Computed substitutions in a nanobody against a DUF4259 domain-containing protein

The target is a DUF4259 domain-containing protein from Longimicrobium sp., and the binder is a nanobody. Residues are numbered sequentially along each chain shown.

Target sequence: MGAWGAGSFDNDDAVDWLADLEHARDLAPIDAAFATVTGEGEPGEPEASVAIAAAEVVAAIDGRPLADLPGEIVDWMASARLQPDPGLTERARAAVQRVRSSSGLKVLWGEGDPAEWYGHIDDLLGRLG

Starting binder sequence: QVQLQESGGGLVQAGGSLRLSCAASGRTSSGYSMGWFRQAPGKEREFVATITSLFGRTYYTDSVKGRFTISRDNAKNTVYLQMNSLKPDDTAVYYCAANLKRLEPITDLGEVDYWGQGTQVTVSS

Backbone model:
């Protein structure tokens, strides 16, 4: 079981997804992550964790990275020559808002020490625009 | 609190091999970055090897490249240092290192938040 904090990268699902970006050359994995949480039915913890990590990458592409964004991801974005895309940013915001309002992550973190998790999520939403 | 326990050190003849292990416990899970440093008598502690958390890329100080291999087992929160073709100059106390910037590699003393107790490696002629 793989969460050690409420931050965007503090869980195995996020870390595993980020690791899979190594060979990606476009934004398709990011959009796929958002699609898993914006359909019908409450997103589970794994899908929500991945969507938050993907949204952090979008914020970084937009020039507003989380301070703790891994250097390997910074290098990957530069090598893949990724550029801002306002449509993707809007989809990222929608995905994060869905995770915030109804998800396995909200269940996990939103009741124990809710200020920490909501603080992280709201900071991310602000960086998306 | 993070606790690091090294094992696997000892006395070995030049040309021989040893494998060091470092098990992390406490609040560490798969999220802390880990690496190896060493300190020979009369010298400053120096970087040996690290493995990155995401892409598993390995970095080594020049004097050990091709002879040492770092690896990890995330299920056990353990990193390993396989040391082959050992030379007398490899004689040192080897320290496991970890930092709180969980996904950043450790290549410099200033990046280390936690040290193990150290394990002695002695390579005889």
């Amino acid at each position: 079981m793989g969460a050690w904090g409420a931050g965007s990268f503090d869980n195995d699902d996020a870390v595993d997804w980020l690791a899979d970006l190594e060979h990606a050359r476009d934004l398709a994995p990011i959009d796929a992550a958002f699609a898993t949480v914006t359909g019908e039915g409450e997103p589970g913890e794994p899908e929500a964790s991945v969507a938050i990590a993907a949204a952090e990458v979008v914020a970084a592409i937009d020039g507003r990275p989380l301070a703790d964004l891994p250097g390997e991801i910074v290098d990957w974005m530069a090598s893949a020559r990724l550029q801002p895309d306002p449509g993707l940013t809007e989809r990222a915001r929608a995905a994060v808002q869905r995770v915030r309002s109804s998800s396995g992550l909200k269940v996990l973190w939103g009741e124990g020490d809710p200020a920490e998790w909501y603080g992280h999520i709201d900071d991310l939403l602000g960086r998306l625009g | 609190q993070v606790q690091l326990q090294e094992s696997g050190g000892g006395l070995v003849q030049a040309g021989g091999s040893l494998r060091l292990s470092c098990a992390a416990s406490g609040r560490t899970s798969s999220g802390y970055s880990m690496g190896w440093f060493r300190q020979a008598p009369g010298k400053e502690r120096e970087f040996v090897a690290t493995i990155t958390s995401l892409f598993g890329r390995t970095y080594y100080t020049d004097s050990v490249k091709g002879r040492f291999t770092i690896s990890r087992d995330n299920a056990k929160n353990t990193v390993y240092l396989q040391m082959n073709s050992l030379k007398p100059d490899d004689t040192a106390v080897y320290y496991c290192a970890a930092n709180l910037k969980r996904l950043e590699p450790i290549t410099d003393l200033g990046e280390v938040d936690y040290w193990g107790q150290g394990t002695q490696v002695t390579v005889s002629s």

No laboratory measurement of binding enters this account: the structures and the effects on binding are all computed predictions.

The first candidate carries R57F, in the binder's second binding loop, CDR2. In the starting design, which serves as the baseline, Arg57 makes only marginal contact with Glu22 and Glu72 of the target. With R57F on the binder, predicted affinity is sharply decreased relative to the baseline, which therefore stays as it was. The model finds no reliable placement for Phe57. A likely reason is that Phe brings neither positive charge nor hydrogen-bonding ability to a spot beside two acidic residues.

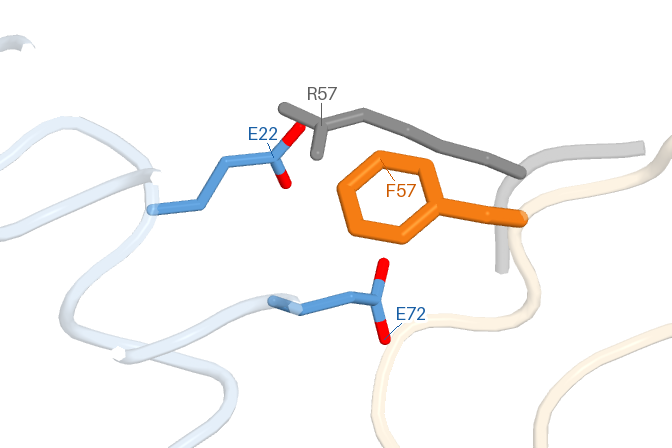
Close-up of R57F laid onto the earlier design's pose, with the old side chain in gray, the new one in orange and target residues Glu22 and Glu72 in blue. Only one of the repeated predictions is pictured each time, with dashes for its possible hydrogen bonds; the description keeps to bonds found in a majority of the models.

The next candidate combines S29R and G31K, both in CDR1 of the binder. In the baseline, Ser29 and Gly31 each make only slight contact with the target's Trp4. The S29R and G31K variant shows better predicted binding, and both substitutions are carried forward into a new baseline. Arg29 now packs against Trp4, while Lys31 packs against Val15 and forms a salt bridge with Asp16. The longer side chains probably reach more of the target, and the positive charge of Lys suits Asp16. The two changes are not tested apart, so their shares of the gain are unknown.

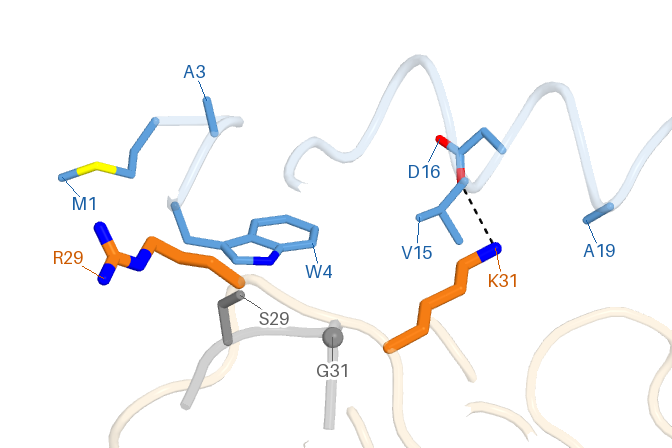
Close-up of S29R and G31K, with target residues Met1, Ala3, Trp4, Val15, Asp16 and Ala19.

R57H returns to the CDR2 position already tested with Phe. In the current baseline, Arg57 has a weak contact with the target's Glu72. The prediction for R57H is that it leaves affinity for the target about as it is, and the baseline is kept. His57 makes slight contact with both Glu22 and Glu72. Elsewhere, the backbone of Ser30 gains a hydrogen bond to Asp12, and Lys31 gains packing on Ala19 but gives up its salt bridge with Asp16. These small gains and losses may roughly cancel, and His, unlike Phe, remains polar beside the acids.

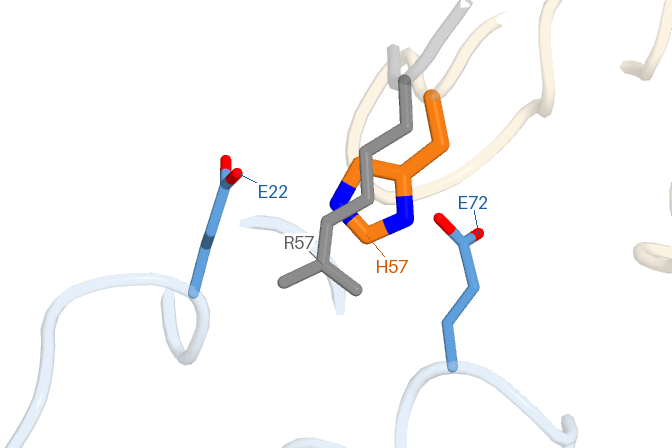
Close-up of R57H, with target residues Glu22 and Glu72.

The following candidate pairs S30L in CDR1 with L54I in CDR2. Ser30 has no lasting contact with the target in the baseline. Leu54 is much more engaged: it packs against Leu18, Ala19, Pro70, Glu72 and Ile73, and its backbone hydrogen-bonds to Glu72. Introducing S30L with L54I gives a large predicted decline in binding, so neither is kept. Neither new side chain is placed with confidence. Ile is as greasy as Leu but differently branched, so it may fill the same space less well; the pairing leaves open how much S30L contributes.

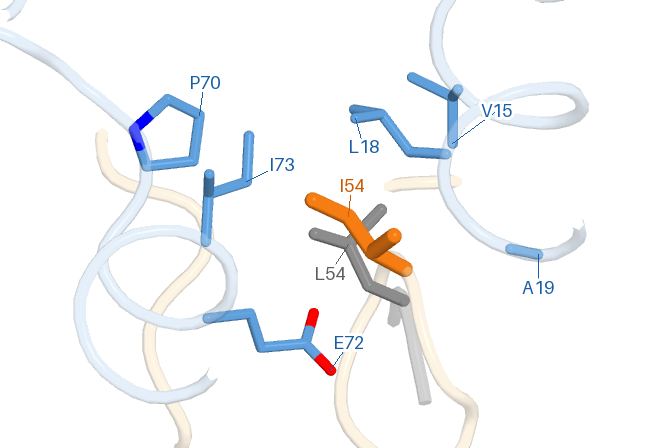
Close-up of L54I, with target residues Val15, Leu18, Ala19, Pro70, Glu72 and Ile73.

S30Y and L54M come next, at the same two binder positions. The baseline contacts are unchanged: Ser30 has no steady partner, and Leu54 sits among Leu18, Ala19, Pro70, Glu72 and Ile73 with its backbone bonded to Glu72. For S30Y with L54M, the predicted binding call is heavily weakened relative to the baseline, which stands. The position of both new residues remains uncertain in the model. Met is longer and more flexible than Leu, which may suit this contact less well, but the larger Tyr30 could equally be involved.

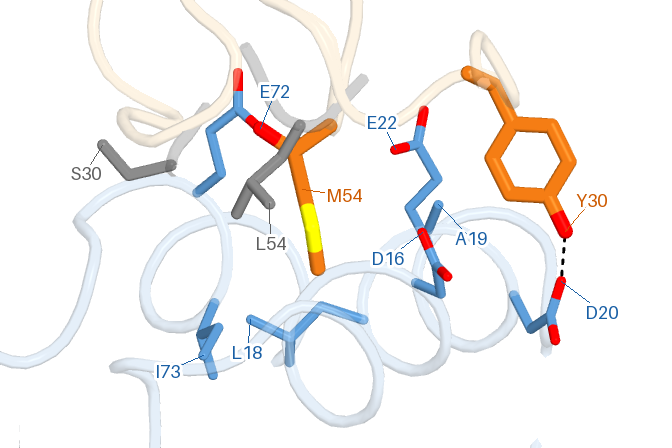
Close-up of S30Y and L54M, with target residues Asp16, Leu18, Ala19, Asp20, Glu22, Glu72 and Ile73.

Two CDR2 substitutions, F55K and R57Y, make up the next candidate. In the baseline, Phe55 packs against the target's Ala19, Glu22, Glu72, Ile73 and Trp76, and its backbone hydrogen-bonds to Glu72; Arg57 only brushes Glu72. Grafting F55K and R57Y onto the baseline is predicted to loosen its grip on the target severely, and both are dropped. No dependable arrangement emerges for either residue. Lys55 could in principle attract the nearby acids, but it lacks the aromatic ring that Phe sets against Ala19, Ile73 and Trp76. The separate effect of R57Y is not resolved.

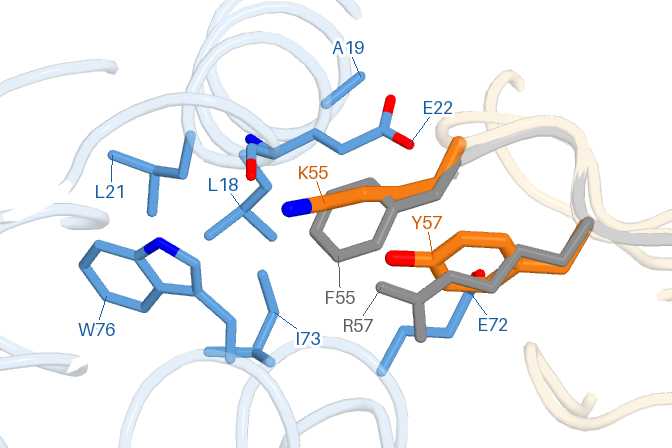
Close-up of F55K and R57Y laid onto the earlier design's pose, with target residues Leu18, Ala19, Leu21, Glu22, Glu72, Ile73 and Trp76.

R29P in CDR1 is then combined with F55V in CDR2. Arg29 packs against Trp4 in the baseline, and Phe55 keeps the broad contacts just described, from Ala19 to Trp76. With R29P and F55V on the binder, predicted affinity is greatly decreased relative to the baseline, and neither change is retained. The model cannot settle where Pro29 or Val55 belongs. Val is smaller than Phe and has no ring, so it probably covers less of the target surface, while Pro cannot supply the long, charged side chain of Arg. The damage cannot be divided between them.

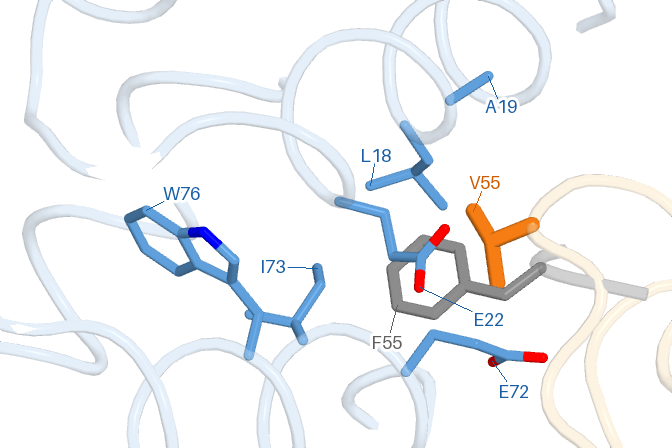
Close-up of F55V, with target residues Leu18, Ala19, Glu22, Glu72, Ile73 and Trp76.

S30K is tested alone, between the Arg29 and Lys31 already present in CDR1. Ser30 makes no steady target contact in the baseline. The S30K variant shows better predicted binding, and Lys30 joins the baseline. It packs against the target's Asp12, hydrogen-bonds to it through its backbone, and forms a salt bridge with Asp16. Lys31 loses its own salt bridge with Asp16 but now packs against Ala19. The likely benefit is a positive charge placed close to two acidic residues.

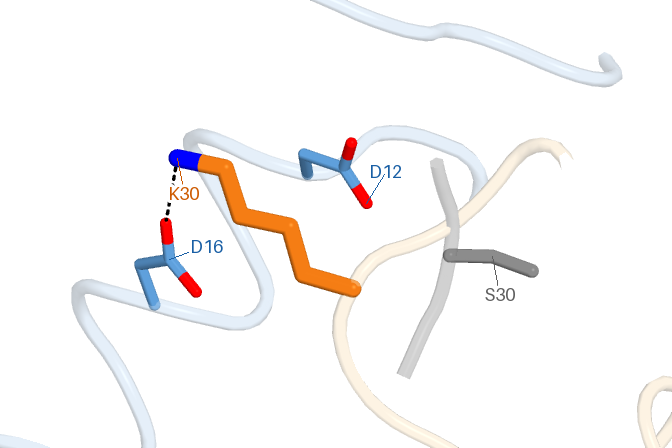
Close-up of S30K, the old binder laid onto the new pose, with target residues Asp12 and Asp16.

The next candidate places two Phe residues in CDR2, through T52F and L54F. In the baseline, Thr52 hydrogen-bonds to the target's Glu72 and packs against it, while Leu54 packs against Leu18, Ala19, Pro70, Glu72 and Ile73 and also bonds to Glu72 through its backbone. T52F with L54F is predicted to weaken affinity for the target severely, and the baseline is unchanged. The new residues have no trustworthy placement. Phe52 cannot replace the side-chain hydrogen bonding of Thr, and Phe54 is bulkier than Leu; either could contribute to the loss.

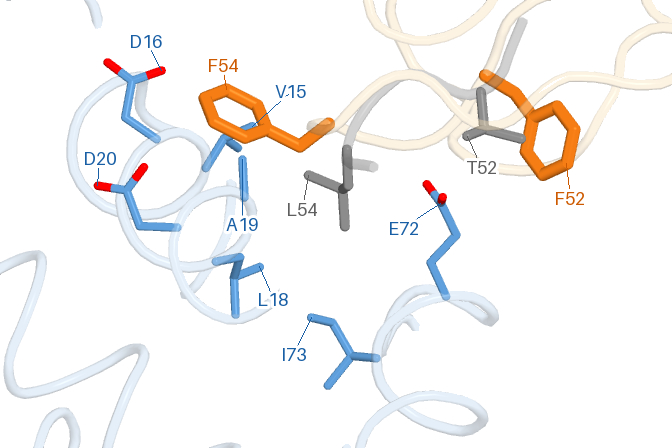
Close-up of T52F and L54F laid onto the earlier design's pose, with target residues Val15, Asp16, Leu18, Ala19, Asp20, Glu72 and Ile73.

K30I is now paired with F55V. Lys30 holds the contacts with Asp12 and Asp16 described above, and Phe55 packs against Ala19, Glu22, Glu72, Ile73 and Trp76 with its backbone bonded to Glu72. Introducing K30I with F55V gives a steep predicted decline in binding, so Lys30 and Phe55 remain. Neither replacement is located with confidence. Ile removes the charge facing Asp16, and Val removes the aromatic ring; both losses are plausible causes, but they are not separated.

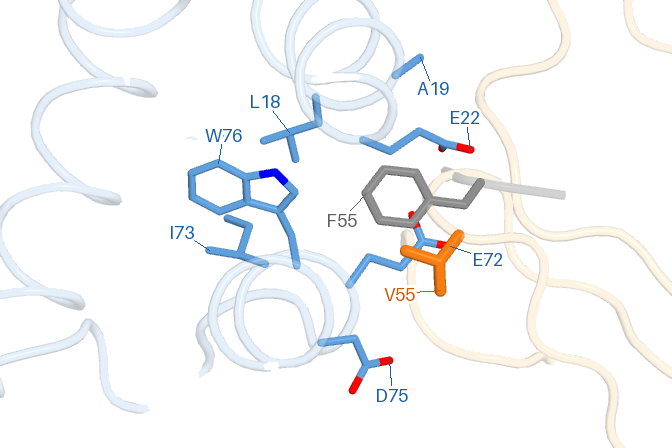
Close-up of F55V, with target residues Leu18, Ala19, Glu22, Glu72, Ile73, Asp75 and Trp76.

R57K in CDR2 is joined by L103P in CDR3, the third binding loop. Arg57 just reaches Glu72 in the baseline, and Leu103 packs against the target's Val15 and Pro70. For R57K with L103P, the predicted binding call is severely weakened relative to the baseline, which is kept. Lys57 retains the same slight contact with Glu72, but Pro103 touches only Pro70. In CDR1, the salt bridge to Asp16 passes from Lys30 to Lys31, which no longer packs against Ala19. The lost contact with Val15 may matter, though it seems small beside so large an effect, and the two substitutions are not tested apart.

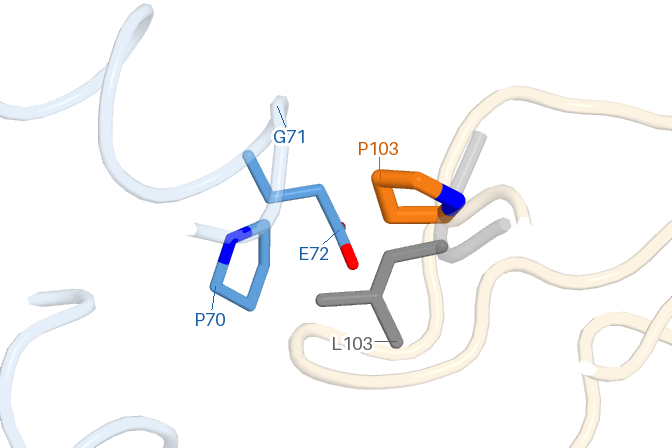
Close-up of L103P, the old binder laid onto the new pose, with target residues Pro70, Gly71 and Glu72.

L54M and F55W change two neighboring CDR2 residues. Leu54 and Phe55 together cover Leu18, Ala19, Glu22, Pro70, Glu72, Ile73 and Trp76 of the target, and the backbone of each hydrogen-bonds to Glu72. Grafting L54M and F55W onto the baseline is predicted to loosen its grip on the target drastically, and neither is adopted. Both side chains lack a reliable position. Trp keeps an aromatic character but is larger than Phe, so size may be a problem here; Met54 may also contribute.

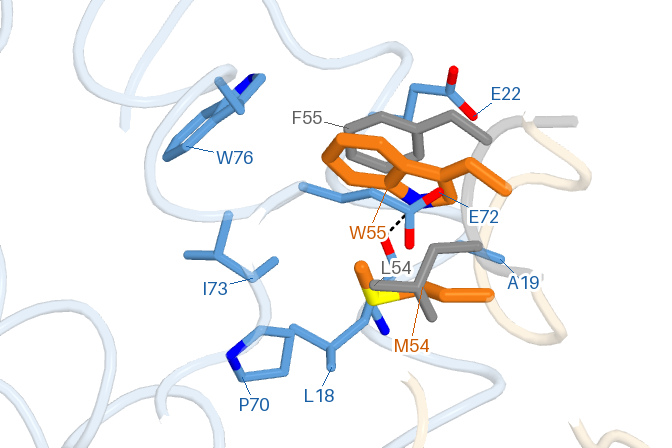
Close-up of L54M and F55W, with target residues Leu18, Ala19, Glu22, Pro70, Glu72, Ile73 and Trp76.

R29E is combined with L54I. Arg29 packs against Trp4 in the baseline, and Leu54 keeps its packing against Leu18, Ala19, Pro70, Glu72 and Ile73 and its backbone bond to Glu72. With R29E and L54I on the binder, predicted affinity is strongly decreased relative to the baseline, which stays in place. The modelled interface gives no firm position for either residue. Glu29 reverses the charge of Arg on a loop that faces acidic target residues, a plausible source of repulsion, but Ile54 changes at the same time.

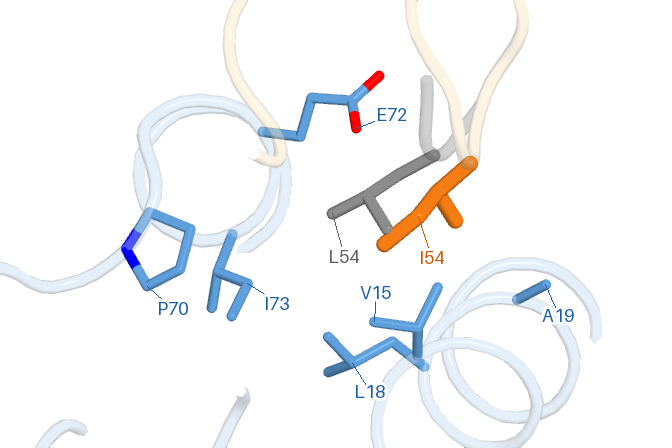
Close-up of L54I, with target residues Val15, Leu18, Ala19, Pro70, Glu72 and Ile73.

S53V and R57H form the next CDR2 pair. Ser53 and Arg57 each make only a slight contact with Glu72 in the baseline. The S53V and R57H variant shows far better predicted binding, and both substitutions enter the baseline. Yet the direct contacts hardly change: Val53 still only skims Glu72, and His57 lightly meets Glu22 as well as Glu72. Lys31 regains a salt bridge with Asp16, alongside that of Lys30. These contacts do not account for so large a gain. R57H alone has little predicted effect on an earlier baseline, which hints at a role for S53V without isolating it.

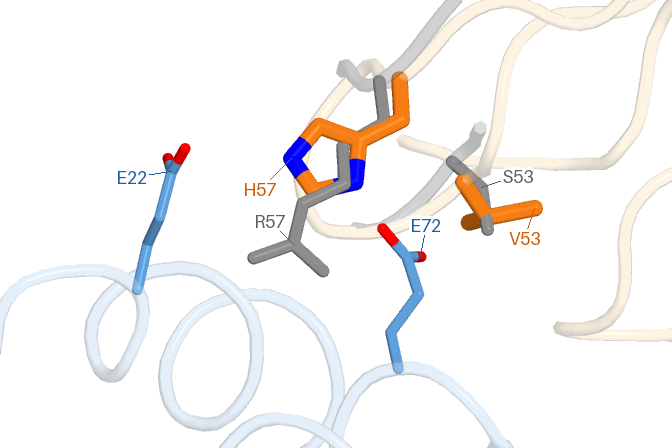
Close-up of S53V and R57H, with target residues Glu22 and Glu72.

T52A and L54V both shorten CDR2 side chains. In the baseline, Thr52 hydrogen-bonds to and packs against Glu72, and Leu54 retains its packing on Leu18, Ala19, Pro70, Glu72 and Ile73. T52A with L54V is predicted to weaken affinity for the target greatly, and neither is retained. Ala52 still packs against Glu72 but loses the hydrogen bond. Val54 keeps its backbone bond to Glu72 and most of its packing, but not the contact with Ile73, which Phe55 now touches instead. Lys31 also loses its packing on Val15 and Ala19. The smaller side chains probably leave the contact less complete, with no way to rank the two changes.

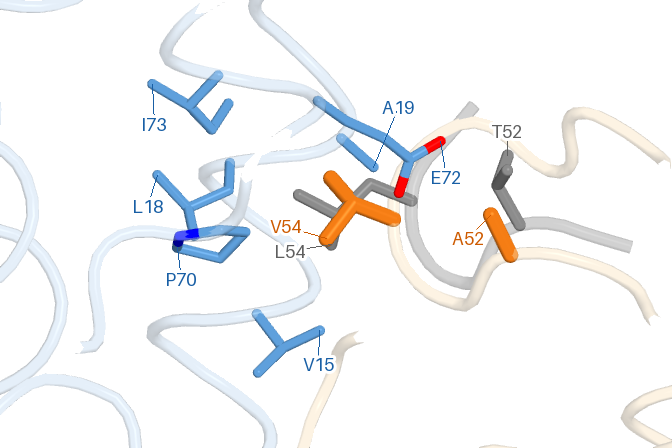
Close-up of T52A and L54V, with target residues Val15, Leu18, Ala19, Pro70, Glu72 and Ile73.

R29L and F55L place Leu at one position in CDR1 and one in CDR2. Arg29 packs against Trp4 in the baseline; Phe55 now packs against Ala19, Leu21, Glu22, Glu72 and Trp76, with its backbone bonded to Glu72. Introducing R29L with F55L gives a very large predicted decline in binding, and the baseline holds. Neither Leu settles into a dependable position. Leu55 is greasy but not aromatic, and Leu29 lacks the charge of Arg; this pair alone does not show which matters more.

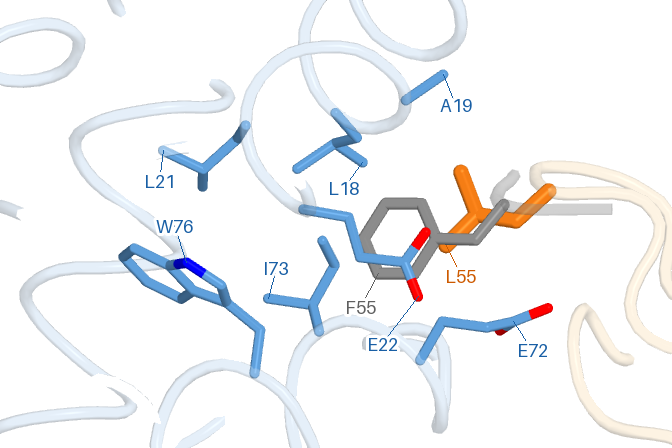
Close-up of F55L, with target residues Leu18, Ala19, Leu21, Glu22, Glu72, Ile73 and Trp76.

F55L is also tested alone, with Arg29 intact. Phe55 has the same baseline contacts, from Ala19 and Leu21 to Trp76. For F55L, the predicted binding call is again severely weakened relative to the baseline, so Phe55 stays. Leu55 has no confident placement. Here the large loss belongs to a single substitution, and the probable reason is that Leu lacks the flat aromatic ring that Phe offers this surface.

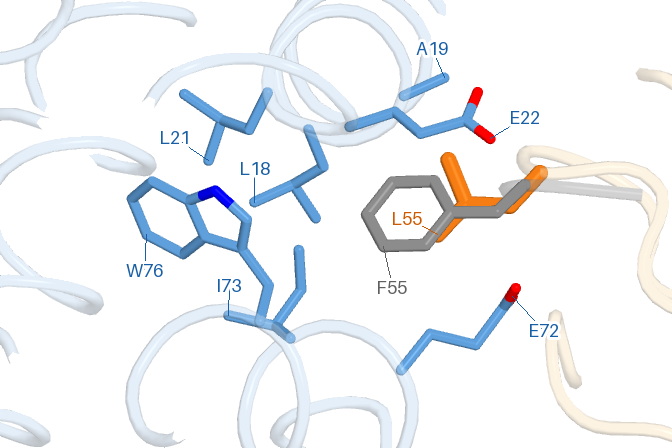
Close-up of F55L laid onto the earlier design's pose, with target residues Leu18, Ala19, Leu21, Glu22, Glu72, Ile73 and Trp76.

The overall best is the candidate that adds S53V and R57H to S29R, S30K and G31K. Its predicted binding is far better than that of the starting design.

Final binder sequence: QVQLQESGGGLVQAGGSLRLSCAASGRTRKKYSMGWFRQAPGKEREFVATITVLFGHTYYTDSVKGRFTISRDNAKNTVYLQMNSLKPDDTAVYYCAANLKRLEPITDLGEVDYWGQGTQVTVSS

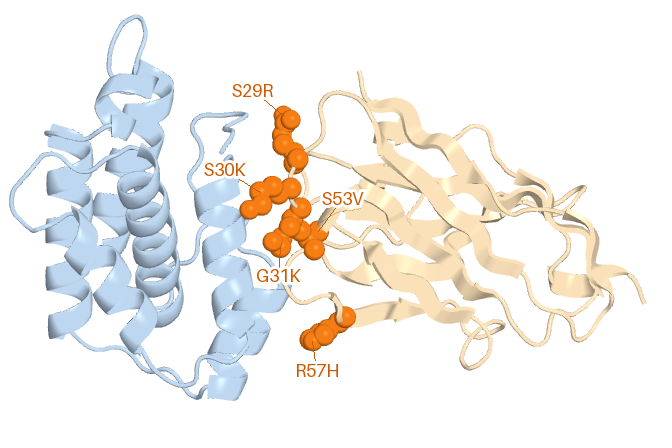
The whole final complex, with the target in pale blue, the binder in pale orange and the side chains that differ from the start as orange spheres.

For this target, the predictions favor a binder with a greasy, well-fitted CDR2 and a positively charged CDR1. Position 55 has the clearest requirement: Phe, set against Ala19, Leu21, Glu22, Glu72 and Trp76. Leu fails there on its own, and Lys, Val and Trp fail in combinations. Position 54 favors Leu, since every candidate with Ile, Met, Phe or Val there falls far behind, though always with a second change. Thr52 is worth keeping for its hydrogen bond to Glu72, with the same caution.

In CDR1, Lys30 improves the prediction by itself, beside Asp12 and Asp16. Arg29 against Trp4 and Lys31 near Val15, Ala19 and Asp16 help as a pair. Pro, Glu or Leu at position 29 appears only in losing combinations. Position 57 tolerates His but not Phe, so a polar side chain near Glu22 and Glu72 is the safer choice. Val53 accompanies a large gain that the contacts leave unexplained. In CDR3, Leu103 packs against Phe9, Val15 and Pro70, and Pro is best avoided there, though it is tested only alongside R57K. Glu104 packs against Pro70 and hydrogen-bonds through its side chain to the backbone of Gly71; it is never varied, so its importance remains untested.